Nanobody variants against a Cytophagales cytochrome c

The target was a cytochrome c of the mono- and diheme group from Cytophagales, possibly a single domain of the full protein. Its binding site combined a short helical stretch with neighbouring loops, and the binder was a 118-residue nanobody. Every structure and effect reported here was computed by a predictive model, not measured.

Target sequence: MKRVIQLSLVLALFISSFTFKTQDDKLKKSMDAGKGVYNGICMACHLGEGQGIPSVFPPLAKSDYLMKDTDRAIETLIKGLSGEVTVNGTKYNQVMPPTGLDDQDIADVLNYVMNSWGNKAEKMVTKAKVAEVRADLD

Starting nanobody: EVKLVESGGGLVQPGGSLRLSCAASGFTDGILHMGWYRQTPGKQRDLVAMIKKDGTTYYGDSVKGRFTISRDNTKNTVYLQMNSLKPEDTAVYYCAALVEHERLRIYWGQGTQVTVSS

Folding the sequences together gives this model.
Amino acid sequence: MKRVIQLSLVLALFISSFTFKTQDDKLKKSMDAGKGVYNGICMACHLGEGQGIPSVFPPLAKSDYLMKDTDRAIETLIKGLSGEVTVNGTKYNQVMPPTGLDDQDIADVLNYVMNSWGNKAEKMVTKAKVAEVRADLD
Amino acid sequence: EVKLVESGGGLVQPGGSLRLSCAASGFTDGILHMGWYRQTPGKQRDLVAMIKKDGTTYYGDSVKGRFTISRDNTKNTVYLQMNSLKPEDTAVYYCAALVEHERLRIYWGQGTQVTVSS
């Protein structure tokens, strides 16, 4: 009885450690792919360190607007963004066109930007979550 | 597809001037903005200047007041007038265009070397 409980606890700790390593590897792979997407599209406006252009294109680096609402970030990449927004206390009123990205690319680029330049997300963005948001917009 | 061709780079002494040109060809109807970026070895590309389709311009802090971006409205050509050049301006200068055609995509030129040295 006591040995069986101890073996189960040890096995549970090993399974948890393996699961944690697998999730960390998935995030790193997603961020690597997302960096490619970022450099191919996003960098033209948000620039190489996500700093944006003052009063024109909002920063992604340390962005309260980006990090506050993941569903809104996904929606923005799908259908674009217009109207006035406030990012870190500064107002921006630039149109961001729809990106045309598929669900996987959206997930990957959001994992990159939400875990770069001083940003740290609590949850990984998944293709399934992006698909869910896209379905709700239709 | 958009093709970008830069020209006008070269060697110049401190305090001198250069004029860069970038001609866009191909599917240019979707160009949203064009600009100049520069890169030194081991560093990321930095914004030098950008001009939007509506004519609005933006400059990197280190070049404000010295560099001017302009566009020929009859051509898809942008120019970068670089005055009062400093050794710190030495870099490969890349033309870039953000294009909307099915999806957003950045197109880059091949780069032109600018060297500021006595």

Residues were numbered sequentially along each chain, not by an antibody scheme. At the start, the binder's H33, Y37, L98, I106 and W108 gathered around target G40, I41, M43 and A44. Binder R103 and L104 lay along the target loop from P97 to G100. Binder L47, M50 and Y58 covered target L47, I53, V56 and F57, and binder K52 hydrogen-bonded to target Q94.

Step 1 was I106L, in CDR3. For this variant, predicted affinity for the target rose relative to the starting design. Isoleucine had rested against target G40, I41 and A44, with a backbone hydrogen bond to G40. Leucine kept all of this except the I41 contact, and binder Y58 gained contact with target F57. Moving the side-chain branch away from the backbone may have eased the fit against the helix. The variant became the running best.

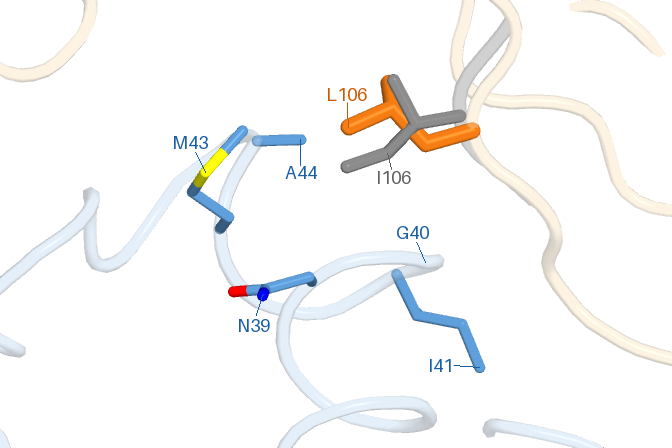
I106L beside target N39, G40, I41, M43 and A44, with the old side chain gray, the new one orange and target residues blue. These views use one predicted model apiece and draw its polar contacts as dashes; the description keeps to bonds found in a majority of the models.

Step 2 was L98Y, also in CDR3, and the model expected binding to fall sharply. In the running best, leucine only grazed target I41, and with tyrosine the binder could not be placed reliably. The space beside the helix was probably too small for an aromatic ring and its hydroxyl. L98 was retained.

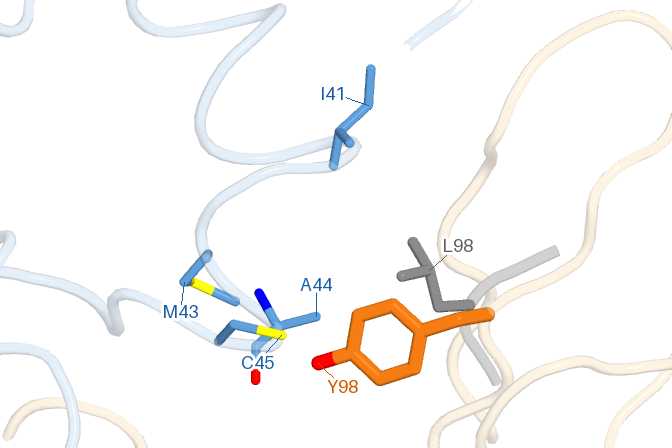
L98Y laid onto the earlier pose, with target I41, M43, A44 and C45.

Step 3 made the CDR3 change L104P. With it, the modelled affinity of the binder fell steeply. Leucine had nestled against target I41, P97 and T99 and formed a backbone hydrogen bond with T99. No dependable complex emerged for the variant. Proline lacks an amide hydrogen and restricts the backbone, so it plausibly disturbed both the pairing and the side-chain fit. The change was dropped.

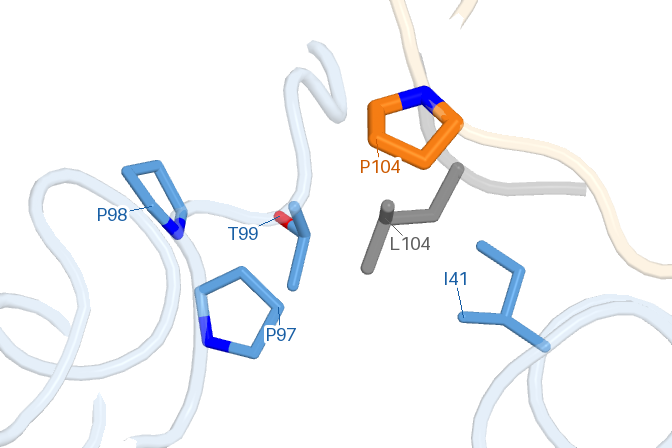
L104P laid onto the earlier pose, with target I41, P97, P98 and T99.

In step 4 of the screen, L32N in CDR1 was predicted to weaken binding greatly. Leucine had made only a glancing contact with target P97, yet the asparagine variant had no well-defined placement. So small a contact did not explain the loss, though a nonpolar residue here may have supported the shape of the binder's loops. L32 stayed.

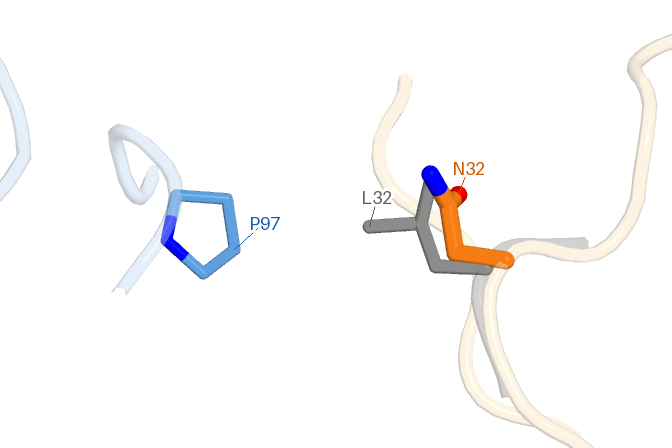
L32N superimposed on the earlier pose, next to target P97.

Introduced into CDR2 at step 5, K52F gave a lower computed affinity. The lysine's hydrogen bond to target Q94 gave way to a contact between the new ring and target F57, while binder Y58 lost its own contact with F57. The phenylalanine may have competed with Y58 for that surface without fitting it as well. It was not carried forward.

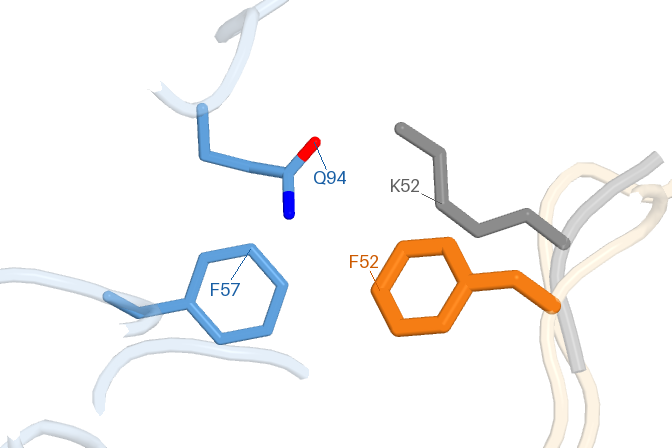
K52F with target F57 and Q94.

In step 6, the CDR2 variant M50D behaved in the model as a severely compromised binder. Methionine had lain against target F57, a good match between a flexible nonpolar chain and an aromatic ring. Aspartate left the binding position unresolved, probably because burying a charge against that ring costs hydration and offers no partner in return. M50 was kept.

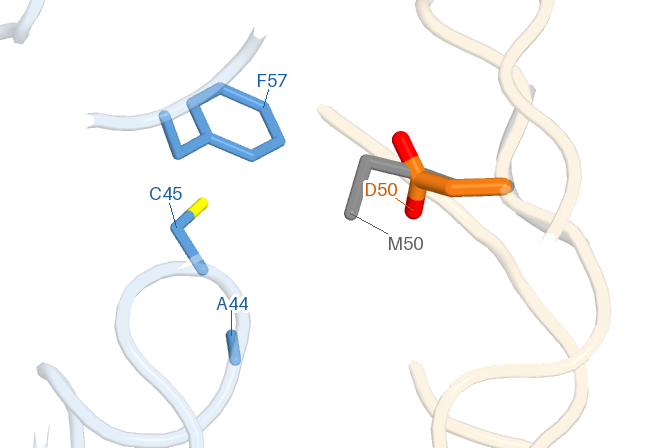
M50D laid onto the earlier pose, with target A44, C45 and F57.

Step 7 was L104I. For this variant, predicted affinity fell far below that of the running best. Leucine's contacts with target I41, P97 and T99 had no counterpart to inspect, as the complex was too uncertain. Isoleucine is just as large and similarly nonpolar but branches next to the backbone, which suggested that this position depended on shape. Leucine remained.

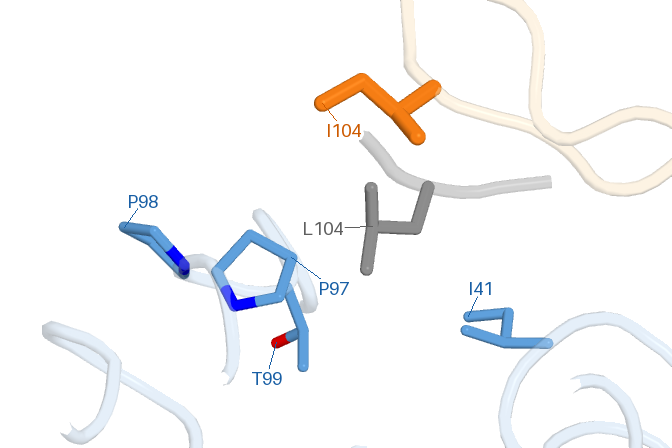
L104I superimposed on the earlier pose, with target I41, P97, P98 and T99.

For R105G, the CDR3 change of step 8, the model expected binding to fall. Arginine and glycine alike only brushed target G40 and I41. The losses lay elsewhere: binder Q44 came away from target G48, and binder M50 from target F57. A flexible glycine between binder L104 and L106, both backbone-bonded to the target, may have loosened the seating of the nanobody. The change was set aside.

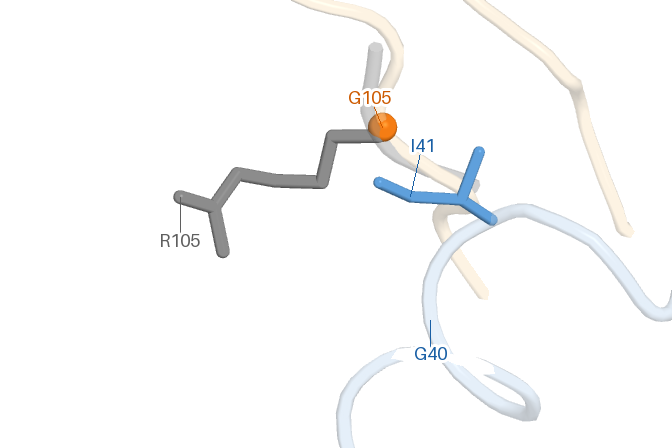
R105G with target G40 and I41.

Step 9 brought K52L, and with it the predicted affinity of the binder rose. Lysine's hydrogen bond to target Q94 was reduced to a faint contact, and binder Y58 again lost target F57, so the contacts did not explain the gain. They did show that neither loss was enough to account for the K52F result. A moderately sized aliphatic residue perhaps suited this spot better than a charge or a ring. The running best became K52L/I106L.

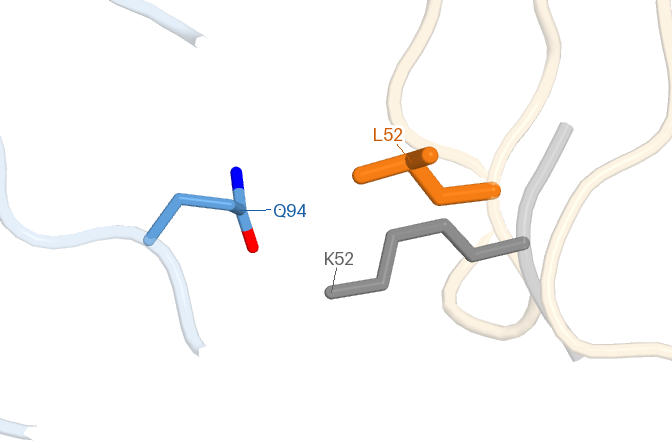
K52L with target Q94.

In step 10, R103E in CDR3 was predicted to weaken binding severely. Arginine had leaned on target G100, whereas the glutamate variant found no convincing position. The change reversed a charge in the vicinity of target D105, making repulsion between acidic groups a reasonable inference, although no salt bridge had been seen for the arginine. R103 was retained.

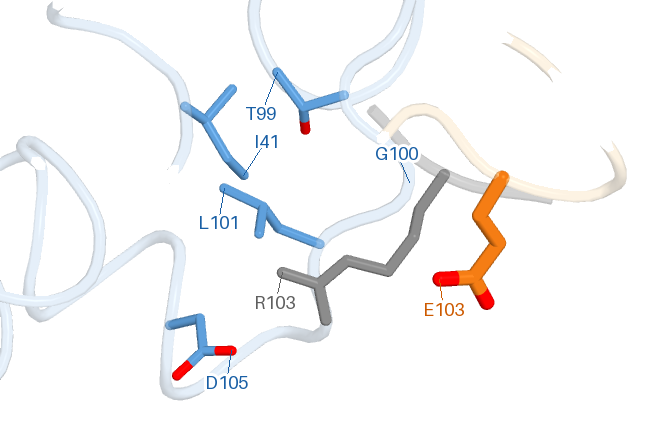
R103E laid onto the earlier pose, with target I41, T99, G100, L101 and D105.

Introduced at step 11, L106W gave a much poorer modelled affinity. Tryptophan kept leucine's contact with target A44 and reached target C45, but the backbone hydrogen bond to target G40 disappeared. Binder L98 and R103 parted from target A44 and G100, respectively, and binder Y58 exchanged a hydrogen bond to target Q94 for contact with target I53. The bulky ring seemed to have levered CDR3 out of place. L106 stayed.

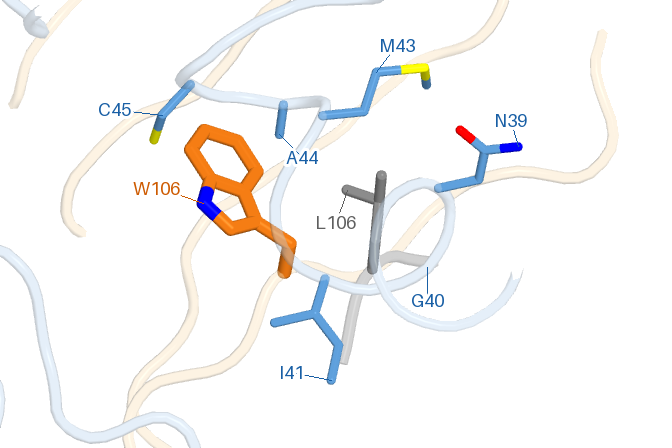
L106W with target N39, G40, I41, M43, A44 and C45.

In step 12, variant L106Y was modelled as a far weaker binder. Where leucine had fitted against target A44 and bonded to the backbone of target G40, tyrosine yielded no trustworthy arrangement. Together with the tryptophan result, this implied that the backbones approached too closely here to admit a large aromatic side chain. The running best was unchanged.

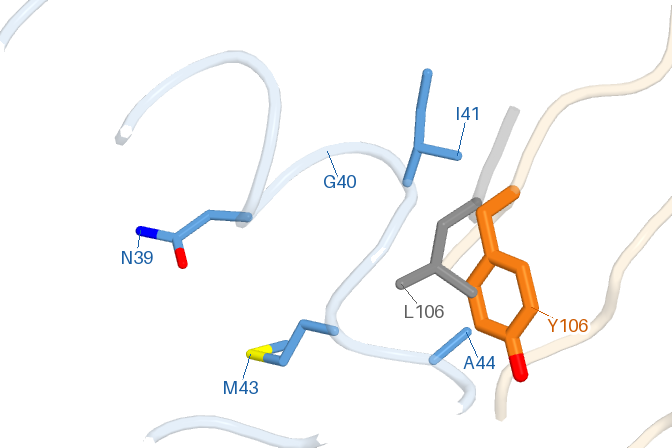
L106Y laid onto the earlier pose, with target N39, G40, I41, M43 and A44.

Step 13 repeated L104I, now on the K52L/I106L background. Predicted affinity relative to the running best again fell a long way. Leucine here touched target I41, P97, P98 and T99 and kept its backbone bond to T99, while the isoleucine variant could not be positioned with any certainty. The apparent need for leucine's shape had survived the change in CDR2, and L104 was kept.

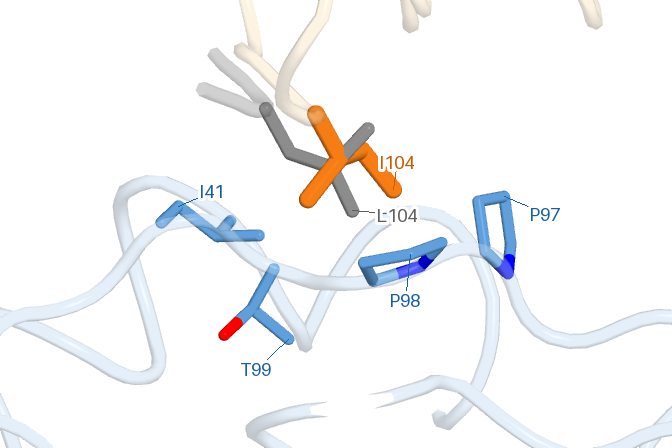
L104I with target I41, P97, P98 and T99.

For H33L, made in CDR1 at step 14, the model expected binding to rise substantially. Both histidine and leucine made only marginal contact with target C45, but binder M50 gained contact with target I53, and binder L98 with target I41. Replacing a polar ring with an aliphatic chain may have let these neighbours settle closer to the nonpolar surface. The running best became H33L/K52L/I106L.

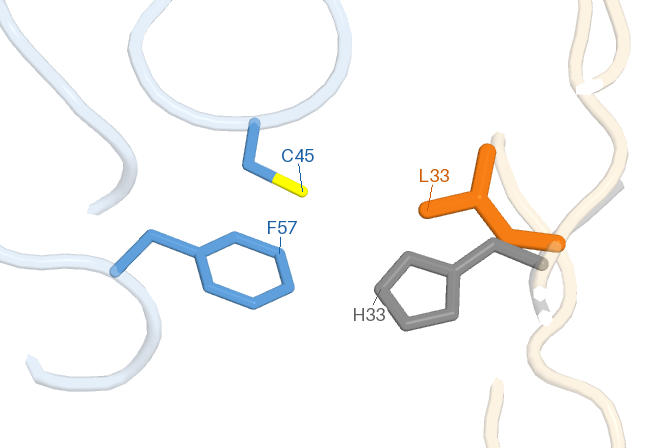
H33L with target C45 and F57.

With L32I, in step 15, the computed affinity stayed about where it was. Leucine by now sat against target P97, and isoleucine touched it more lightly. Set beside L32N, this suggested that nonpolar character mattered more at this position than exact shape. With no clear gain, L32 was retained.

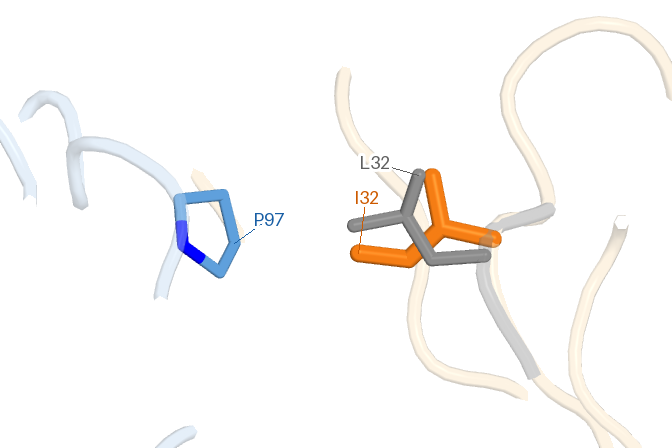
L32I with target P97.

In step 16, E102G in CDR3 was predicted to strengthen binding. Glutamate had scarcely reached target G100, and the same held for glycine, so the contacts offered no explanation. Glycine may have relaxed the turn leading into binder R103 and L104, or removing a negative charge may have helped. The change joined H33L/K52L/I106L in the running best.

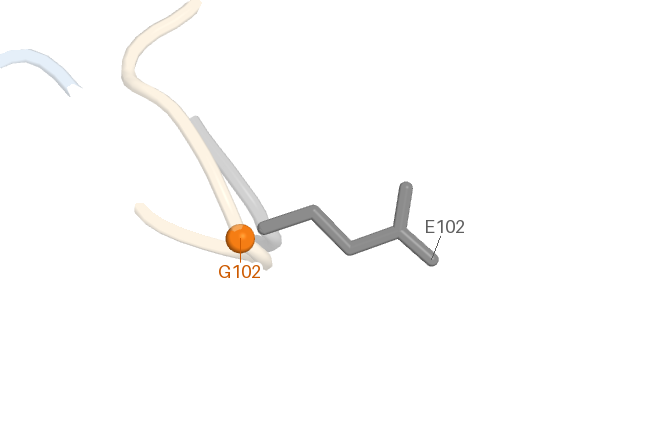
E102G, with no target residue near enough to be drawn.

Introduced at step 17, L33W gave a greatly reduced predicted affinity. Leucine had just skimmed target C45, whereas tryptophan pressed on target C45 and F57, and the nanobody shifted. Binder L52, Y58 and L98 picked up target V56, I53 and P97, respectively, while binder L32, L98 and R103 lost target P97, I41 and G100. The ring apparently made its contacts at the expense of the overall fit. L33 stayed.

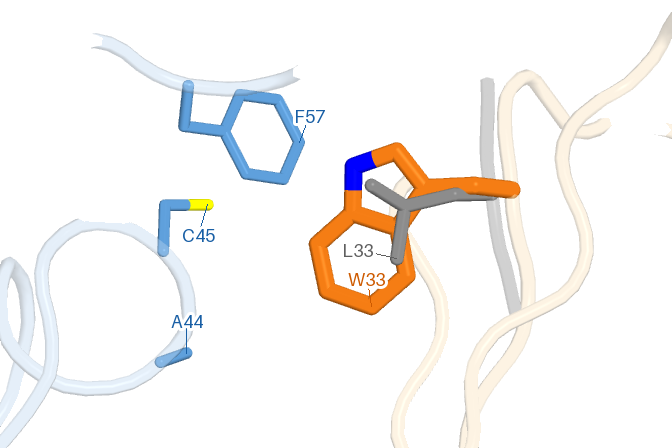
L33W with target A44, C45 and F57, the old binder laid onto the new pose.

In step 18, variant R103D behaved as a much weaker binder in the prediction. Aspartate lay against target G100 as arginine had, but binder L98 lost contact with target I41. Since both acidic replacements had fared badly, charge seemed a likelier cause than the G100 contact, possibly through repulsion from target D105. The change was dropped.

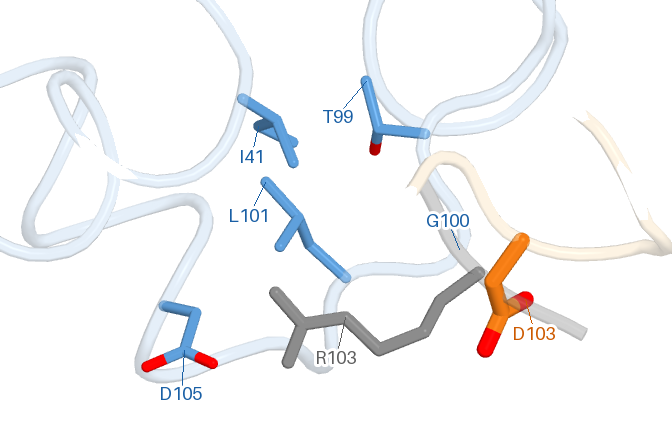
R103D with target I41, T99, G100, L101 and D105.

The best design overall was H33L/K52L/E102G/I106L. It was predicted to bind far better than the start, and its interface was modelled with confidence.

Final nanobody: EVKLVESGGGLVQPGGSLRLSCAASGFTDGILLMGWYRQTPGKQRDLVAMILKDGTTYYGDSVKGRFTISRDNTKNTVYLQMNSLKPEDTAVYYCAALVEHGRLRLYWGQGTQVTVSS

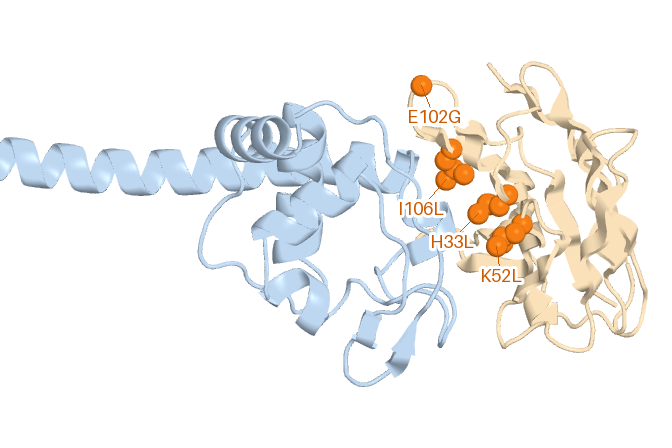
The whole final complex, with the target pale blue, the binder pale orange and the side chains that differ from the start as orange spheres.

Taken together, the predictions favored a largely nonpolar binding face held by backbone hydrogen bonds from CDR3. Binder L104 paired with target T99 while covering target I41 and P97, and binder L106 paired with target G40 beside target A44. Leucine was the best residue tried at both, ahead even of isoleucine. Around them, binder M50 on target F57, L98 on target I41 and R103 on target G100 each outperformed their replacements. Binder Y37, Q44, L47, Y58 and W108 completed the interface but were never varied.

At the lighter contacts, the model favored leucine at binder positions 33 and 52, leucine or isoleucine at 32, and glycine over glutamate at 102. It disfavored large aromatic residues at binder positions 33, 52, 98 and 106, acidic ones at 50 and 103, asparagine at 32, proline at 104 and glycine at 105. Against this target, medium-sized aliphatic side chains that left the backbone pairing intact were expected to serve better than bulkier ones that reached more of the surface.